Researcher: This site mixes aromatic and aliphatic side chains with acidic loops, so a binder has to cover greasy surface without stranding polar groups. The target is a DUF3293 domain-containing protein from Leptospira, possibly just one domain of it: MDSYLKTRYLVFEPNLSIFAESFNPTLDRFLKEHGKKEWAYLTAFNPRSEVISSEKNRRRNDELKQELDGYSIFEGEGKGDDPDWIPESSFLVLGISERKAILLGKKFQQNAILIGRIGCRSKLKFLY

The starting binder is a nanobody: QVQLVETGGGLVQAGGSLRLSCAASGNISSINYMGWFRQAPGKQRELVAAINRAGRANYADSVKGRFTISRDNTKGSVYLQMNSLKPEDTAVYYCAALRVIALNGLQVYWGRGTQVTVSS

This is the structural model for those sequences.
């Protein structure tokens, strides 16, 4: 794996790891099992890289989860190589379009989202 | 610390071309992406293009097919070839180096910017 793409986007169940700009056969099998071809990995933590309280982050993620009602979602967290950056509680969302995922990421003032399609490299999409 | 120096801005007629260059120096080993952002008067700074160390690029929809980003990892340099320029491309263009810690853990180092003016 390329060393500068170290951030690990974990899904707790079914316990898989996603890396940006990478193929992921385990994720592809999971998508197939659910009959889905598209996915996103989203969080509402720390909008625009501003560290906010755990309570505000939790509340923001609760709001995001409500906006994802109707999708199959799976909890996880993203964490890179900075020990001082609190892991970002996140959701893997199956069957969500790239357009919808972008709209949600912008709504929650996120710098980036992770998106992809079955059989393709994941893409780190900047939302500036 | 990362230092960024932009060159190549200027005045050009609509339909013309410019090539921006950005040299990065300092502690660049942790930089995941390099790229260009732009800001027109009274508007928010927006992504134009970014490229990772493997050479995969992302473009704003408004510049796809007209702009090309490239990177020289050994020099820590990034280039933006801008073709078919429009008056709407007029802005200050900023070189940026990005360290991606997480989805929202994004550390950005900015250059000073270079003016691009496209006249009709």
């Amino acid at each position: 794996m390329d060393s500068y793409l170290k951030t690990r986007y974990l899904v707790f169940e079914p316990n898989l790891s996603i890396f940006a700009e990478s193929f992921n056969p385990t994720l592809d099998r999971f998508l197939k099992e659910h009959g889905k071809k598209e996915w996103a990995y989203l969080t509402a933590f720390n909008p625009r890289s501003e560290v906010i309280s755990s309570e505000k982050n939790r509340r923001r993620n609760d709001e995001l989860k409500q906006e994802l009602d109707g999708y199959s979602i799976f909890e996880g967290e993203g964490k890179g190589d900075d020990p001082d950056w609190i892991p970002e509680s996140s959701f893997l969302v199956l069957g969500i379009s790239e357009r919808k995922a972008i709209l949600l990421g912008k709504k929650f003032q996120q710098n980036a989202i992770l998106i992809g399609r079955i059989g393709c490299r994941s893409k780190l999409k900047f939302l500036y | 610390q990362v230092q960024l120096v932009e060159t190549g801005g200027g005045l050009v007629q609509a339909g013309g071309s410019l090539r921006l260059s950005c040299a990065a120096s300092g502690n660049i080993s942790s930089i995941n992406y390099m790229g260009w952002f732009r800001q027109a008067p009274g508007k928010q700074r927006e992504l134009v293009a970014a490229i990772n160390r493997a050479g995969r690029a992302n473009y704003a929809d408004s510049v796809k097919g007209r702009f090309t980003i490239s990177r020289d990892n050994t020099k820590g340099s990034v280039y933006l070839q801008m073709n078919s320029l429009k008056p709407e491309d007029t802005a200050v263009y900023y070189c940026a180096a990005l360290r991606v810690i997480a989805l929202n853990g994004l550390q950005v180092y900015w250059g000073r910017g270079t003016q691009v003016t496209v006249s009709s």

Modeller: All structures and outcomes here are computed, not measured. Numbering runs sequentially along each chain, with no antibody scheme, and every substitution is in the binder.

Researcher: Do aspartate in place of Asn32 and proline in place of Ala102 sacrifice binding strength?

Modeller: Yes, predicted strength drops, and no reliable pose emerges. In the starting design, Asn32 in CDR1 hydrogen-bonds to the backbone of target Tyr4, and Ala102 in CDR3 rests against target Glu88. Aspartate lacks asparagine's side-chain hydrogen-bond donor, while proline constrains the loop, so either could be responsible.

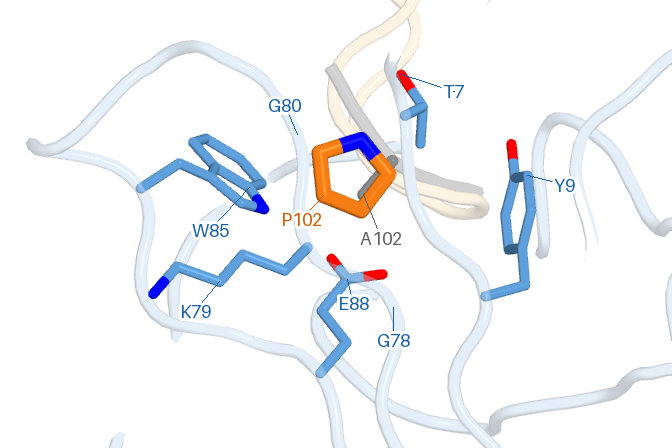
Proline (orange) in place of Ala102 (gray), with target residues including Trp85 and Glu88 in blue. The close-ups each come from a single predicted structure, whose polar contacts are dashed; the text follows the consensus of the predictions, so the two can differ.

Researcher: Can tyrosine in place of Arg56 and tryptophan in place of Val100 be regarded as beneficial?

Modeller: No, the pair is predicted to be detrimental. Arg56 in CDR2 forms a salt bridge with target Glu21, while Val100 touches target Leu124. The variant's placement is uncertain, but lost charge pairing or the bulk of tryptophan could explain it.

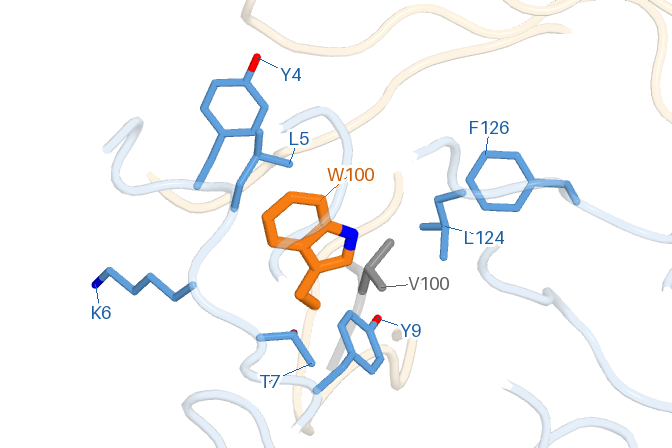
Tryptophan in place of Val100, overlaid on the earlier pose near target Thr7 and Leu124.

Researcher: Where does asparagine in place of Arg53 land relative to the current lead?

Modeller: Below it in the predictions, without a trustworthy pose. Arg53 lies against target Tyr4, and a shorter side chain may cover that ring less well, though this modest contact hardly explains losing the pose.

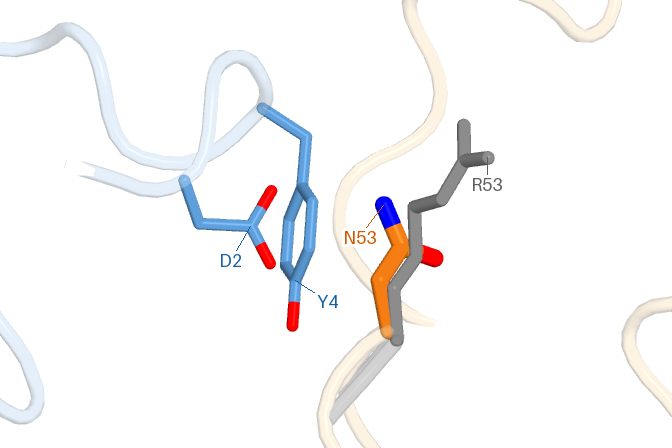
Asparagine in place of Arg53, overlaid on the earlier pose near target Asp2 and Tyr4.

Researcher: With phenylalanine in place of Leu103, is binding tightened or loosened?

Modeller: Loosened, by the look of the prediction. Leu103 in CDR3 nestles among target Tyr9, Tyr41, Leu42, Thr43 and Ile113, with backbone hydrogen bonds to target Glu88 and Ala112. The variant has no dependable pose, and I suspect a rigid ring is too large for that space.

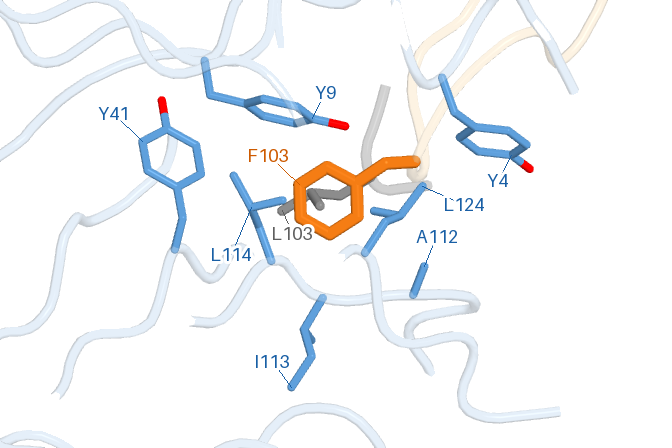
Phenylalanine in place of Leu103, with target Tyr9, Tyr41 and Ile113.

Researcher: Take tryptophan in place of Asn52, serine in place of Arg99, valine in place of Asn104 and arginine in place of Gly105. Does that variant gain or lose affinity?

Modeller: It loses predicted affinity and cannot be placed with confidence. Asn52 touches target Tyr4, Arg99 pairs with target Asp81, Asn104 hydrogen-bonds to target Phe45, Gln110 and Asn111, and the Gly105 backbone bonds to target Glu88. The variant removes polar groups and adds bulk, but no single cause can be picked out.

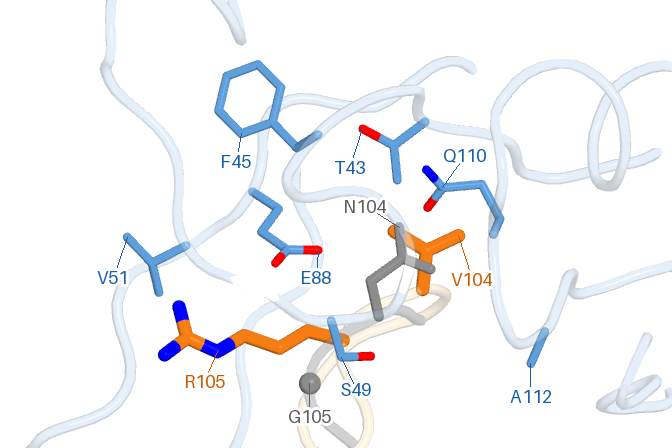
Valine in place of Asn104 and arginine in place of Gly105, with target Phe45, Glu88 and Gln110.

Researcher: Does binding survive valine in place of Leu103 intact?

Modeller: Yes, and it is predicted to improve, making this the current lead. Valine keeps target Tyr9, Tyr41, Thr43 and Glu88 and adds Gly78, giving up Leu42, Ile113 and the bond to Ala112. Elsewhere, binder Asn32 and Tyr33 reach target Leu5 and Asn52 hydrogen-bonds to target Tyr4, although CDR3 loses backbone bonds to target Thr7 and Asn111. The smaller side chain may let the whole nanobody settle differently.

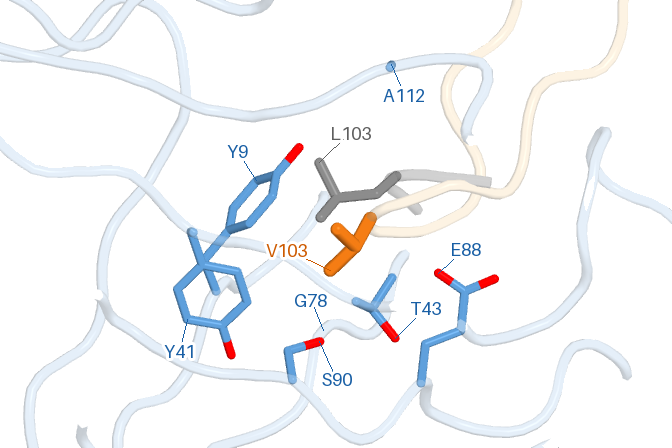
Valine in place of Leu103, with target Tyr9, Tyr41, Thr43 and Gly78.

Researcher: On this background, does asparagine in place of Arg53 sacrifice strength?

Modeller: No, predicted strength is preserved, and the current lead stays. Asparagine only grazes target Tyr4, which arginine lies against. The same substitution hurts alongside Leu103, so the value of this contact seems to depend on the rest of the interface.

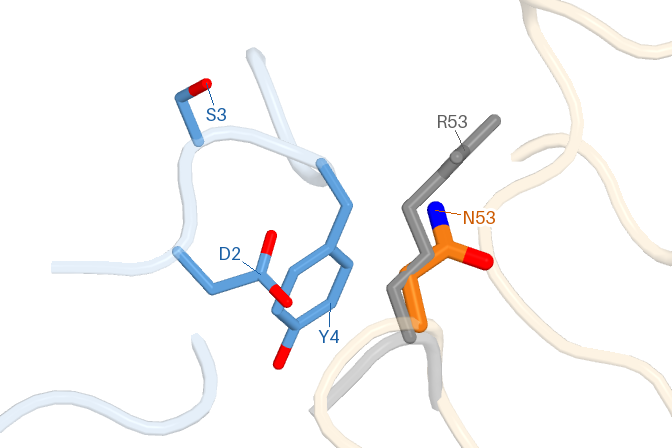
Asparagine in place of Arg53, with target Asp2, Ser3 and Tyr4.

Researcher: Is leucine in place of Asn32 beneficial for engaging the target?

Modeller: No, it is computed to be detrimental, with no settled pose. Asn32 touches target Leu5 and bonds to the backbone of target Tyr4. Leucine cannot make that bond, and the earlier aspartate cannot donate one either, which suggests that the amide matters.

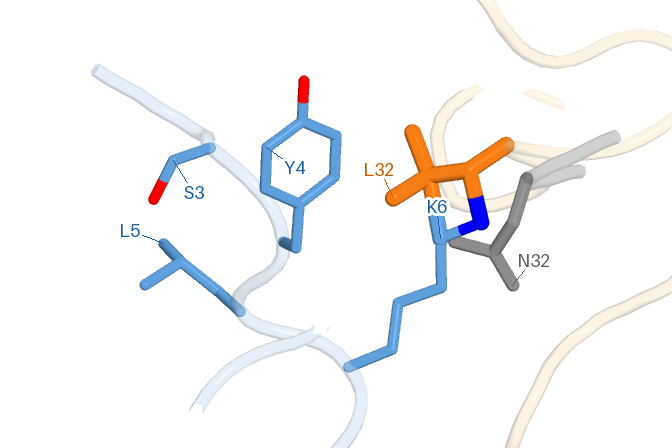
Leucine in place of Asn32, with target Tyr4 and Leu5.

Researcher: Where do lysine in place of Tyr33 and tyrosine in place of Arg99 leave the design?

Modeller: Far below the current lead in predicted binding, and without a credible pose. Tyr33 covers target Leu5, Leu124 and Phe126 while hydrogen-bonding to target Glu21, and Arg99 now pairs with target Asp82. Lysine is probably a poor substitute for a ring on that greasy patch, but the salt bridge goes too, so the causes are entangled.

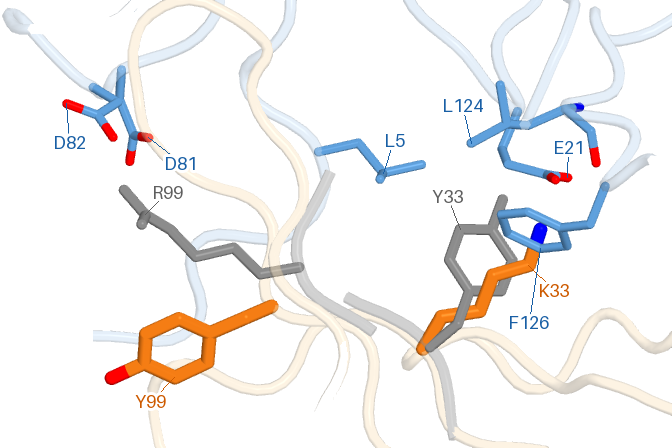
Lysine in place of Tyr33 and tyrosine in place of Arg99, overlaid on the earlier pose near target Glu21, Asp82 and Phe126.

Researcher: With leucine in place of Tyr33, asparagine in place of Arg53, glutamine in place of Asn104 and threonine in place of Val108, is binding tightened or loosened?

Modeller: Greatly loosened, according to the prediction, and the pose is unreliable. Leucine lacks the hydroxyl that Tyr33 offers target Glu21. Glutamine lengthens a side chain bonded to the backbone of target Phe45, Asn46 and Asn111, and threonine adds polarity where Val108 meets target Tyr128. Asn53 alone is neutral on this lead, so suspicion falls on the others or the combination.

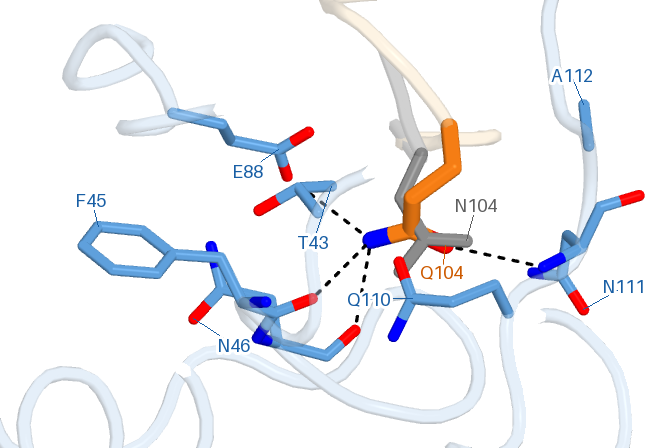
Glutamine in place of Asn104, with target Phe45, Asn46, Gln110 and Asn111.

Researcher: Does isoleucine in place of Ala50 gain or lose affinity?

Modeller: Neither; predicted affinity is conserved, and the current lead stays. Both side chains touch target Phe126 from CDR2, but binder Asn52 loses its hold on target Tyr4. Any benefit from the extra bulk may be cancelled by that loss.

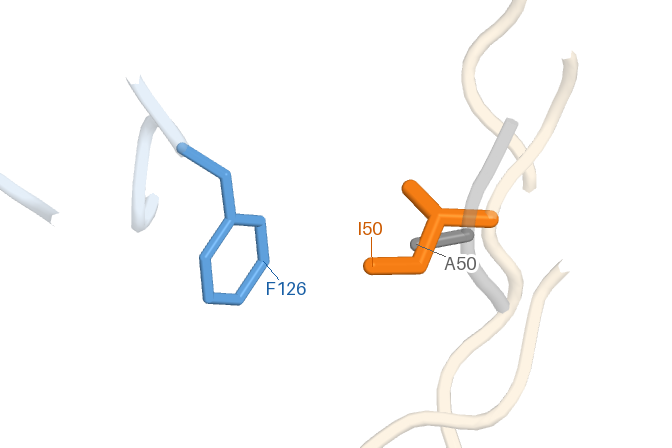
Isoleucine in place of Ala50, with target Phe126.

Researcher: Does binding survive leucine in place of Asn52 and isoleucine in place of Leu106?

Modeller: Yes, it improves in the prediction, and both are carried forward. Position 52 trades its hydrogen bond to target Tyr4 for packing against target Leu5 and Glu21. Ile106 keeps target Ser49, Asn111 and Phe126 and adds Ala112. Better nonpolar coverage is a plausible reason, though neither substitution is tested alone.

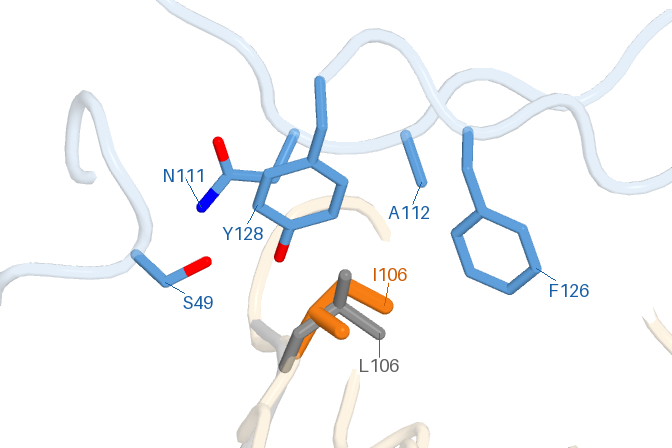
Isoleucine in place of Leu106, with target Ser49, Asn111, Ala112 and Phe126.

Researcher: Do asparagine in place of Leu52 and glycine in place of Val103 sacrifice strength?

Modeller: Yes, a great deal of predicted strength is sacrificed, and no convincing pose remains. The variant removes both the leucine against target Leu5 and Glu21 and the valine against target Tyr9, Tyr41 and Thr43. Thinning two separate patches at once may be too much.

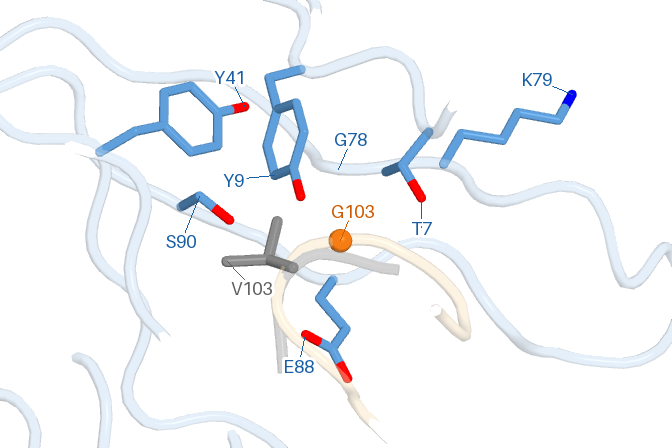
Glycine in place of Val103, with target Tyr9, Tyr41 and Gly78.

Researcher: Consider arginine in place of Leu52, histidine in place of Arg53, threonine in place of Ile101 and tyrosine in place of Asn104. Is that beneficial?

Modeller: No, it is predicted to be strongly detrimental, with the placement in doubt. Arginine brings charge beside target Leu5, histidine alters the contact with target Tyr4, and threonine offers target Trp85 less nonpolar surface. Tyrosine puts a large ring where Asn104 bonds to the target backbone. Any of these might contribute.

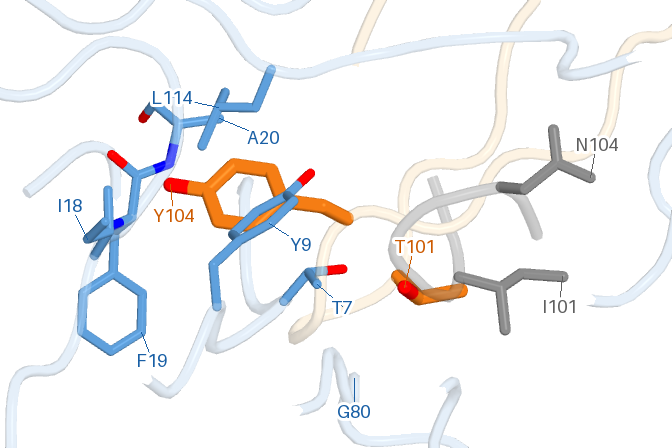
Tyrosine in place of Asn104 and threonine in place of Ile101, overlaid on the earlier pose with target Thr7, Tyr9 and Gly80.

Researcher: Where does a variant land with isoleucine in place of Val100, glycine in place of Val103, serine in place of Gly105 and leucine in place of Ile106?

Modeller: Above the current lead in the predictions, so it takes over. Ile100 keeps target Leu124 and trades Leu5 for Thr7. Gly103 gives up valine's packing but forms a backbone hydrogen bond to target Tyr9. Ser105 touches target Ser49 and bonds to Glu88 through its side chain, while Leu106 keeps isoleucine's contacts. Binder Ala102 gains target Trp85, although CDR3 lets go of target Gly80 and Asp82. Glycine may work here because Leu52 remains and the loop finds new support, but the credit belongs to the set.

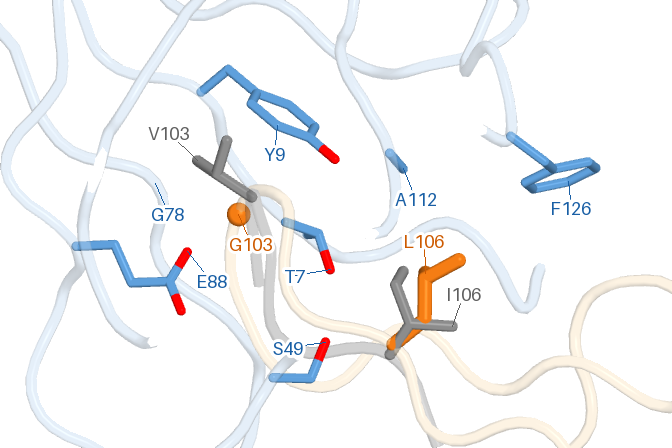
Glycine in place of Val103 and leucine in place of Ile106, with target Tyr9, Ser49, Glu88 and Phe126.

Researcher: With serine in place of Asn104, is binding tightened or loosened?

Modeller: Seemingly neither, going by the prediction, so Asn104 stays. In this lead it bonds to the backbone of target Tyr41 and touches Thr43 and Ala112. Serine instead bonds to target Glu88 and Gln110, suggesting that another small polar side chain can find partners here.

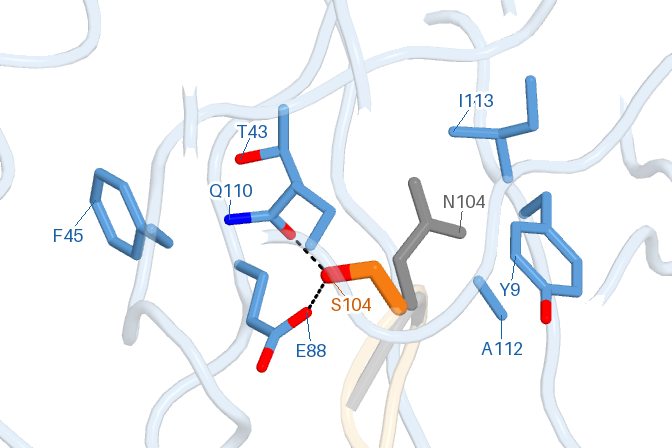
Serine in place of Asn104, with target Thr43, Glu88, Gln110 and Ala112.

Researcher: Which design comes out best overall?

Modeller: The one carrying Leu52, Ile100, Gly103 and Ser105, with Leu106 restored. Its predicted binding is far better than the start's, although the modelled interface is only moderately confident. Its sequence is: QVQLVETGGGLVQAGGSLRLSCAASGNISSINYMGWFRQAPGKQRELVAAILRAGRANYADSVKGRFTISRDNTKGSVYLQMNSLKPEDTAVYYCAALRIIAGNSLQVYWGRGTQVTVSS

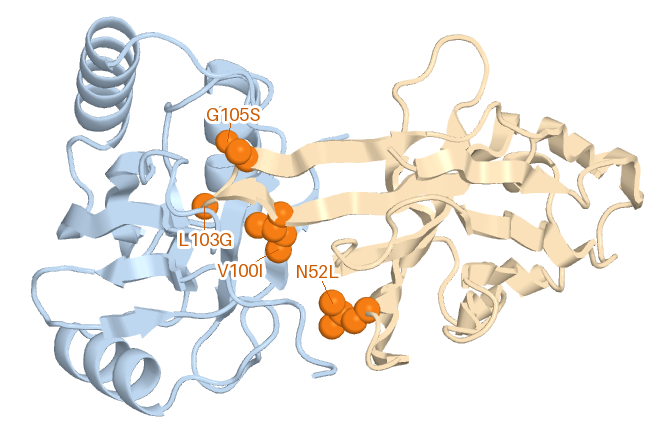
The final complex, with the target pale blue, the binder pale orange and side chains that differ from the start as orange spheres.

Researcher: What does this target want from a binder?

Modeller: The predictions favor nonpolar cover over target Leu5, Leu124 and Phe126, shared among binder Tyr33, Leu52, Ile100, Leu106 and nearby framework residues, with Ile101 and Ala102 against target Trp85. They favor keeping polar partners around that cover: Asn32 for the backbone of target Tyr4, and Tyr33 and Arg56 for target Glu21.

In CDR3 they favor compact residues: valine at 103, or glycine with suitable neighbours, asparagine or serine at 104, and serine at 105 to meet target Glu88. Positions 50 and 53 allow some variation, depending on the background.

They disfavor phenylalanine at 103 and leucine at 32. Replacing Tyr33, or putting bulky side chains at 52, 100, 104 or 105, also looks risky, though that evidence comes only from combined substitutions.